A surface that mixes acidic side chains with small hydrophobic patches asks two things of a binder: cover the greasy parts, and avoid burying a charge without a partner. That is the problem at this site on an actinomycete DNA-(apurinic or apyrimidinic site) lyase, a DNA repair enzyme.

Target sequence: MVAASGPDPLRPDADPDRGYARVRRSGKSIAALLMDQKVAAGVGNIFRAEVLFRHRIDPATPGREIDHRTWRVLWDDLVDLMAYAKVHGRIDTVRDEHSPEAQGRPARVDRHGGEVYVYRRADLPCHVCGTPVRSSTLEGRNLYWCPKCQRRKSAPVPDRRNRLDVHGVEPLLSRPVRP

Starting minibinder, 94 residues: MKEEVKKEAEKLAKKYGVEISDRVIDIALALNERLKNVPARLQLKYVVIDARMKNFSPQALVIAHIAVMKERGQDISEFLKLAEKYLEARKAAQ

Backbone model:
Amino acid sequence: MVAASGPDPLRPDADPDRGYARVRRSGKSIAALLMDQKVAAGVGNIFRAEVLFRHRIDPATPGREIDHRTWRVLWDDLVDLMAYAKVHGRIDTVRDEHSPEAQGRPARVDRHGGEVYVYRRADLPCHVCGTPVRSSTLEGRNLYWCPKCQRRKSAPVPDRRNRLDVHGVEPLLSRPVRP
Amino acid sequence: MKEEVKKEAEKLAKKYGVEISDRVIDIALALNERLKNVPARLQLKYVVIDARMKNFSPQALVIAHIAVMKERGQDISEFLKLAEKYLEARKAAQ
């Protein structure tokens, strides 16, 4: 029996605050939490990478540093992305102003997917800032992000500086991220 | 058919103070094919989401969807009821 899956963005009656209750107490990264089915049911690896990029959130940000407003912004965008994908039969996450047409760049050649910002685009230029997309492994899944666009939003914490690789060391508490 | 859809959409758009572009009509024609067998409540949800994803007025795309349904002879009775409620609520919030 699958007990108590988290709220599902595709369901109109889902209560996003049930997911947030787990997020706000957790020291795990928001990237790890978005793959937790008790936080948000049905969110796959592509949606995780893309929604964090779209809102400029460092994937290493601990859940307890995500305020309720940011969670609801992420949740509402997941609702739109996942519903759009269900209707169109592919995942498209790139806003019009960053589309291949708008930027004069080639369309994605992968015939099974739509346009994406960071997912499976390691070492390719970010569509927004040109910085090479980074990747790593997190809990057995590939994680993708733009290190320039997705700098960690600092709380006003006097801090603790952390200049180490965010995926291999303690997260930064006050400053940017890193790779 | 596009011209007839555009004329019908423009009639409704006047009532709600909404502008209808050719691109919105093209999107509505394509989207209607994907939604024609979907229940009316979900059609409205998906139309609104599609407009947000493409940076169009949701009201414009809802109106265009009504016009496409009429010109394609689809049963619009349930969708129109829901759409008018949506459009009135959005107008009142202005």

Nothing here is measured in a lab: the structures are predicted, and each effect is judged by how a model rates the interface. Every swap is in the binder, and each variant is compared with the parent sequence, meaning the best design so far.

## Position 50

Q: Binder Asp50 rests against target Tyr84 and hydrogen bonds to His88. What does Asp50Trp do?

A: The modelled interaction gets much weaker, and the binder has no reliable placement. The bulky indole probably fits poorly where a small carboxylate accepted a hydrogen bond.

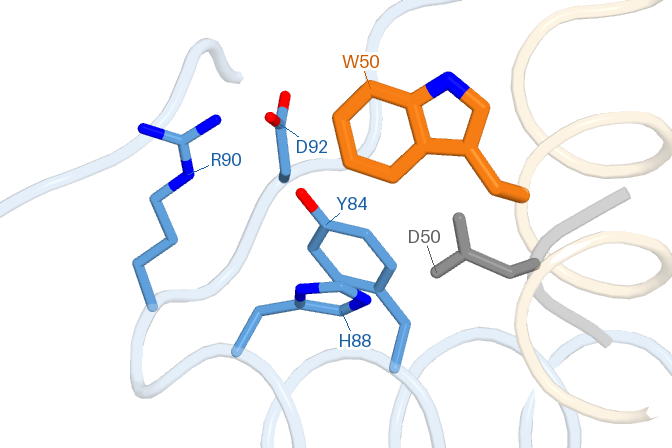
Asp50Trp, with the old side chain gray, the new one orange, and target Tyr84, His88, Arg90 and Asp92 blue. These views use one predicted model apiece and draw its polar contacts as dashes; the discussion ignores those that don't recur across predictions.

## Positions 34 and 52

Q: Binder Arg34 lies against target Val87 and His88, hydrogen bonding to the valine's backbone, while binder Arg52 forms a salt bridge with target Asp80. How does Arg34Gly/Arg52Glu fare?

A: The predicted interaction weakens sharply, leaving no dependable pose. Glycine removes a packing side chain and glutamate may repel Asp80, but their effects cannot be separated.

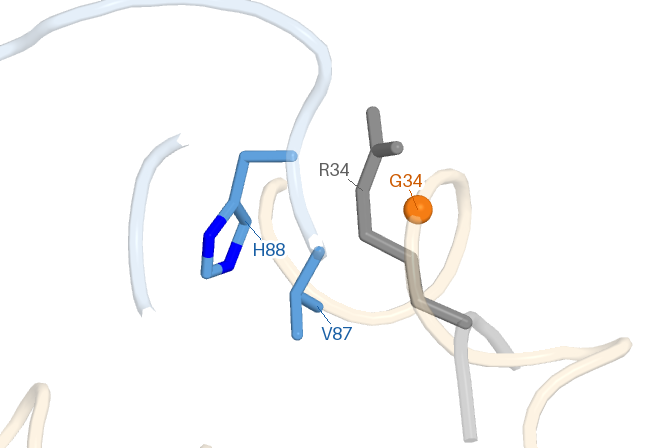
Arg34Gly beside target Val87 and His88.

## Positions 34 and 56

Q: Binder Arg34 also sits near a like charge, target Arg90. Phe56, in a binder loop, has no lasting target contact. What about Arg34Lys/Phe56Ile?

A: The modelled interaction gets stronger, and this becomes the parent sequence. Lys34 still touches Val87 and His88, without the backbone hydrogen bond or the close approach to Arg90. Reduced repulsion may help, though Ile56, which makes no steady contact, could contribute indirectly.

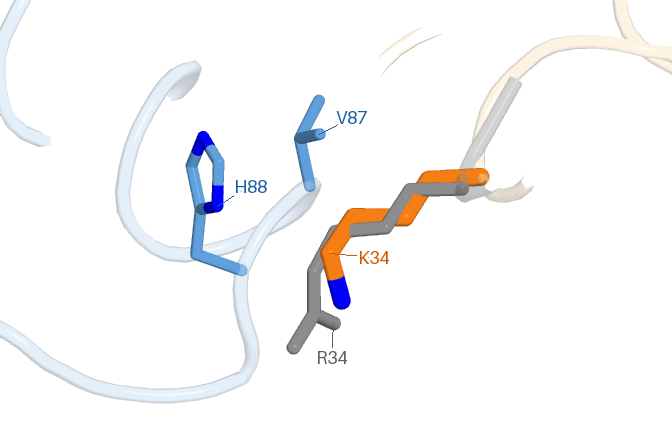
Arg34Lys with target Val87 and His88.

## Positions 49 and 54

Q: On the binder's third helix, Ile49 contacts target Asp80 and Ala83, and Lys54 hydrogen bonds to target Tyr84. What follows from Ile49Thr/Lys54Ser?

A: A much weaker modelled interaction. Thr49 hydrogen bonds to Asp80 and touches Tyr84 but leaves Ala83, while Ser54 only grazes target Asp96. The new bond apparently cannot repay the lost contacts.

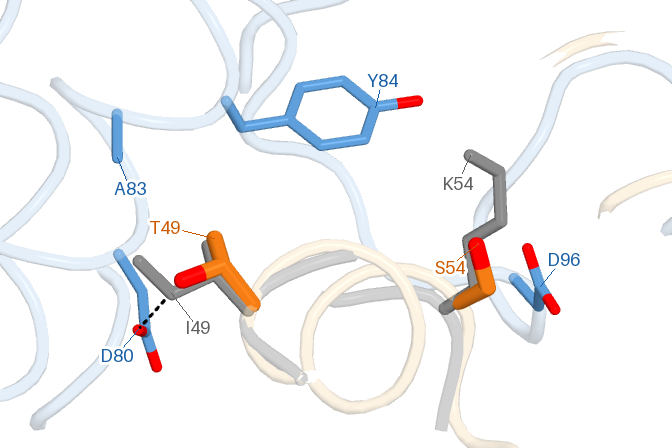
Ile49Thr/Lys54Ser near target Asp80, Ala83, Tyr84 and Asp96.

## Positions 49 and 53

Q: One turn from Ile49, binder Met53 lies across target Asp80, Leu81 and Tyr84. What does Ile49His/Met53Arg change?

A: The computed interaction becomes far weaker, with no convincing arrangement. Both swaps put polar groups into what is probably a largely buried patch.

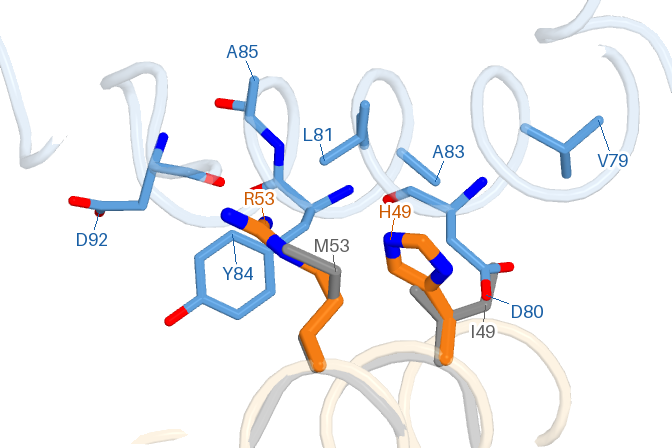
Ile49His/Met53Arg among target Asp80, Leu81, Ala83 and Tyr84.

## Position 54

Q: Lys54Glu reverses the charge of the binder residue that hydrogen bonds to target Tyr84. What happens?

A: The modelled interaction weakens greatly, and the placement is uncertain. An extra carboxylate may be unwelcome near binder Asp50 and an already acidic target.

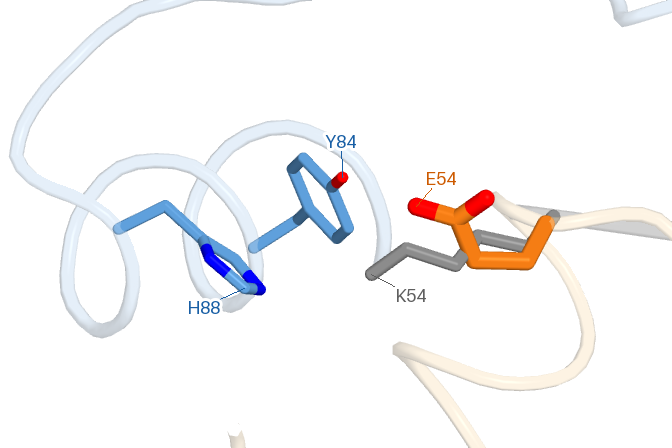
Lys54Glu beside target Tyr84 and His88.

## Positions 50 and 54

Q: Binder Asp50 and Lys54 hydrogen bond to target His88 and Tyr84, respectively. How does Asp50Tyr/Lys54Phe compare?

A: Its predicted interaction is much weaker, without a trustworthy pose. Aromatic target residues need not favor aromatic partners: these rings probably crowd the site and sacrifice polar contacts.

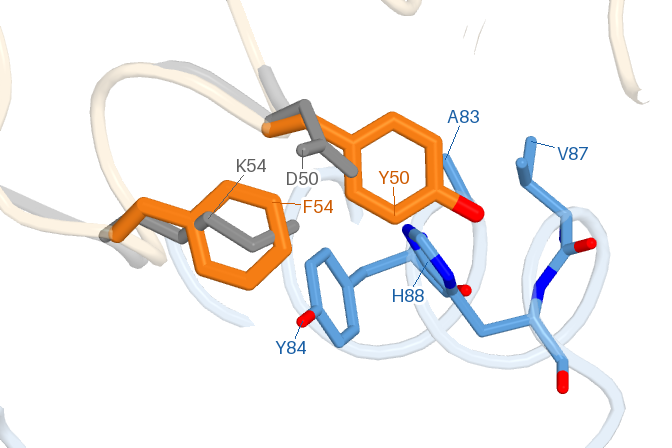
Asp50Tyr/Lys54Phe with target Ala83, Tyr84, Val87 and His88.

## Position 49

Q: Binder Ile49 sits against target Asp80 and Ala83. What does Ile49Tyr do alone?

A: It makes the modelled interaction far weaker, and no clear docking emerges. The space against the target helix may be too tight for a long, rigid ring.

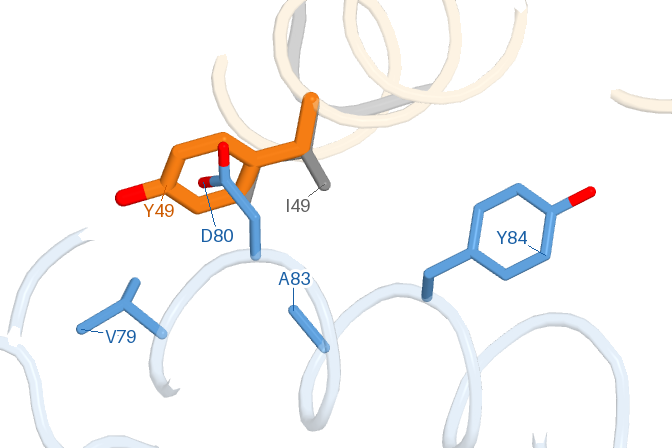
Ile49Tyr near target Val79, Asp80, Ala83 and Tyr84.

## Positions 23 and 49

Q: Binder Arg23 now only brushes target Asp96, while Ile49 covers target Asp80 and Ala83. What comes of Arg23Asn/Ile49Arg?

A: The computed interaction is much weaker, with the pose unresolved. Arginine could in principle pair with Asp80, but losing compact hydrophobic packing plausibly costs more. Asn23 may share the blame.

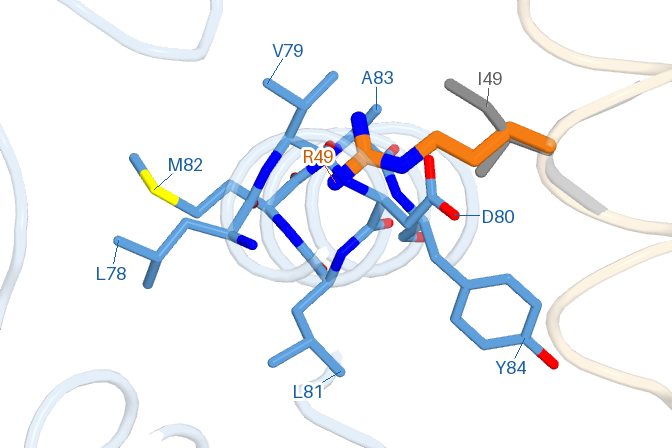
Ile49Arg with target Val79, Asp80, Ala83 and their neighbors.

## Positions 34 and 90

Q: Binder Lys34 touches target Val87 and His88, and the binder's own Arg90 has no consistent target contact. What is the effect of Lys34Leu/Arg90Ala?

A: The modelled interaction strengthens, and both swaps carry forward. The binder shifts, with Leu34 keeping the same partners and Ala90 still lacking any. Leucine is a plausible hydrophobic match for Val87, although neither swap is tested alone.

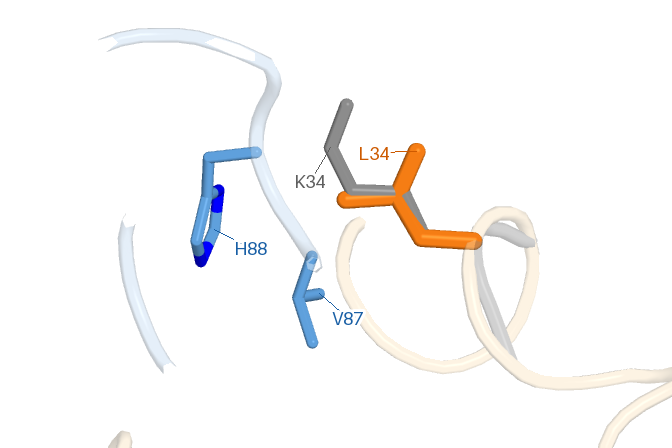
Lys34Leu beside target Val87 and His88.

## Positions 46 and 50

Q: Binder Tyr46 covers target Ala83 and Val87, and Asp50 meets target Tyr84 and His88. Where does Tyr46Ile/Asp50Asn lead?

A: To a far weaker predicted interaction and no reliable complex. Losing the broad ring, the negative charge, or both could be responsible.

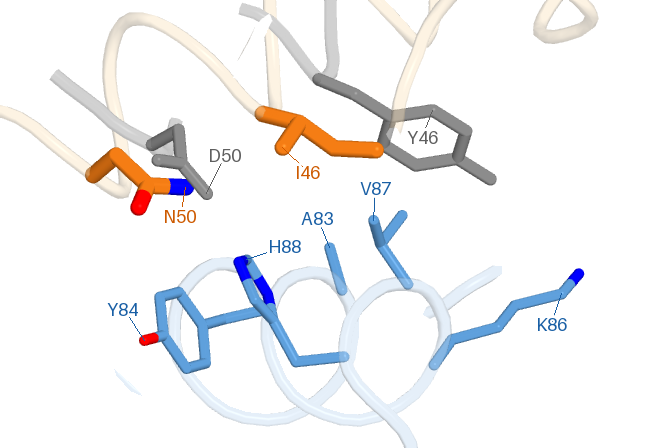
Tyr46Ile/Asp50Asn near target Ala83, Tyr84, Val87 and His88.

## Position 45

Q: Binder Lys45 makes only glancing contact with target Leu10. Does Lys45Arg, which keeps the charge, matter?

A: Yes, the modelled interaction gets stronger, giving a new parent sequence. In a shifted pose, Arg45 rests on target Pro12 and forms a salt bridge with Glu170. Arginine's longer reach and flat guanidinium group probably allow both contacts at once.

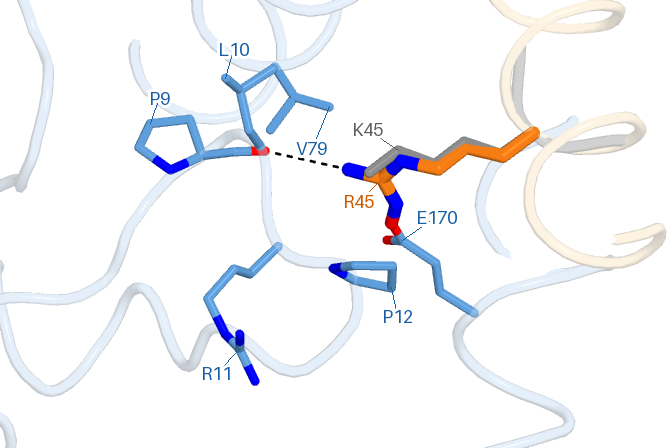
Lys45Arg with target Leu10, Pro12 and Glu170.

## Position 52

Q: Binder Arg52 now pairs with both Asp80 and Asp165 of the target. What does Arg52Asp do?

A: The computed interaction weakens drastically, and the binder cannot be placed with confidence. A short acid between those aspartates probably turns attraction into repulsion.

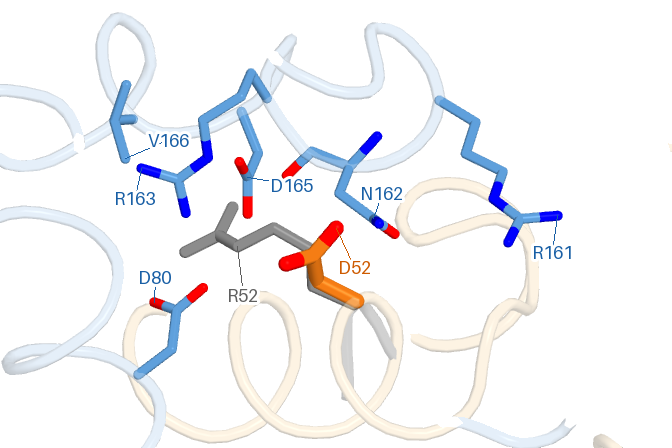
Arg52Asp near target Asp80, Asn162 and Asp165.

## Positions 46 and 86

Q: Binder Tyr46 contacts target Ala83 and Val87, while Tyr86, on the binder's fifth helix, contacts target Asp165 and Val169. What if Tyr46Phe/Tyr86Phe removes both hydroxyls?

A: The modelled interaction gets much weaker. The pose moves, with Phe46 keeping its partners and Phe86 touching target Val169 and Leu173. These contacts do not readily explain so large a loss.

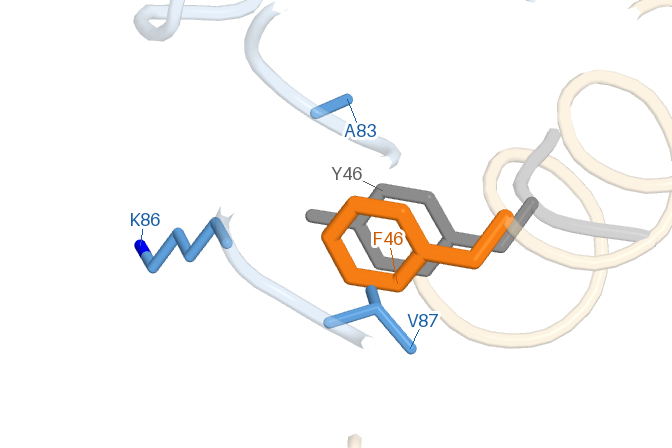
Tyr46Phe beside target Ala83, Lys86 and Val87.

## Positions 42 and 52

Q: Binder Leu42 skims target Pro12, and Arg52 bridges target Asp80 and Asp165. How does Leu42Met/Arg52Lys fare?

A: The predicted interaction is far weaker. Met42 settles against Pro12, but Lys52 pairs only with Asp80. Lysine's single amino group seems unable to span both acids, though a cost from Met42 cannot be excluded.

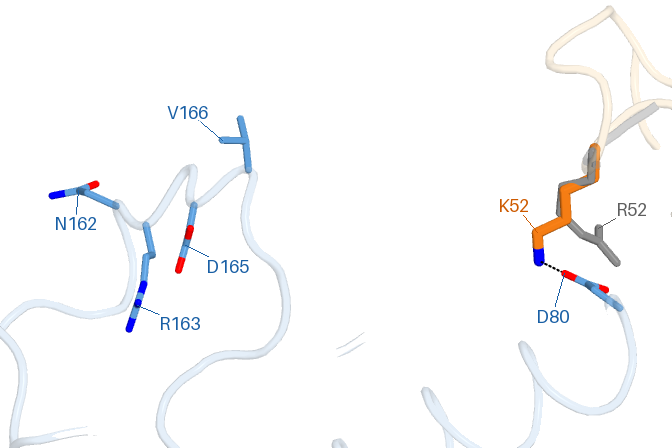
Arg52Lys with target Asp80, Asn162 and Asp165.

## Positions 49 and 52

Q: Binder Ile49 and Arg52 both meet target Asp80, and also reach Ala83 and Asp165, respectively. What about Ile49Val/Arg52Met?

A: The modelled interaction becomes much weaker, with no settled pose. Methionine cannot form salt bridges, and the shorter valine may loosen packing as well.

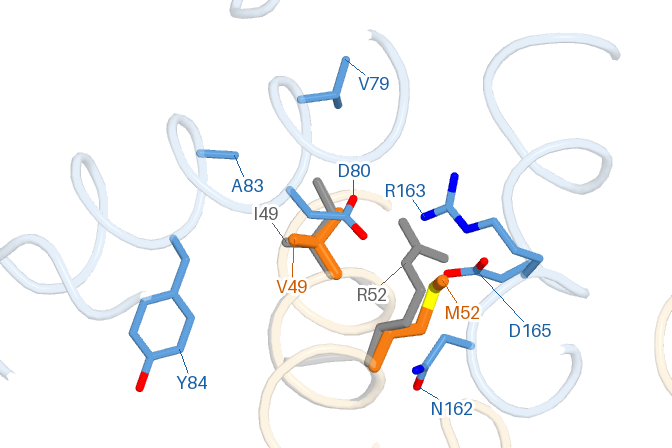
Ile49Val/Arg52Met near target Asp80, Ala83 and Asp165.

## What this target wants

The best design carries Arg34Leu/Lys45Arg/Phe56Ile/Arg90Ala relative to the start. Its modelled interaction is far stronger, and its interface is confidently predicted.

Final sequence: MKEEVKKEAEKLAKKYGVEISDRVIDIALALNELLKNVPARLQLRYVVIDARMKNISPQALVIAHIAVMKERGQDISEFLKLAEKYLEAAKAAQ

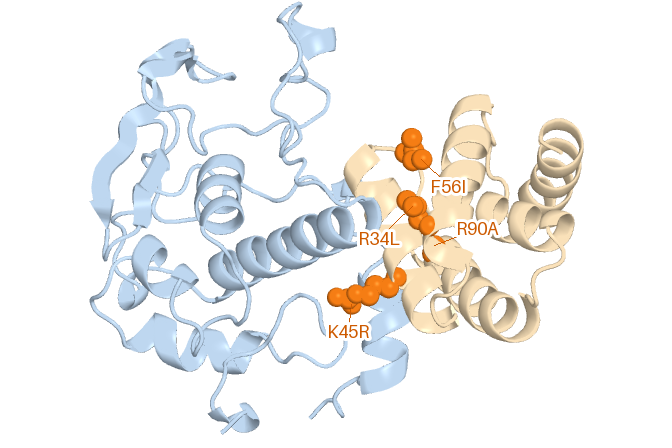
The final complex, with the target pale blue, the binder pale orange and side chains that differ from the start as orange spheres.

The predictions favor an interface built on the binder's third helix, with Tyr46, Ile49 and Met53 covering the target helix from Asp80 to Val87. Leu34 and Leu35 extend that cover at Val87, and small, acidic Asp50 hydrogen bonds to target His88. On the binder's fifth helix, Lys85, Tyr86 and Ala93 add packing between target Leu164 and Leu172.

For the target's acids, the predictions favor arginine: at binder position 45 to reach Glu170, and at 52 to span Asp80 and Asp165. They disfavor acids at 52 or 54 and large rings at 49 or 50. Paired swaps also argue, less directly, against polar residues at 49 and against stripping the hydroxyls from both Tyr46 and Tyr86.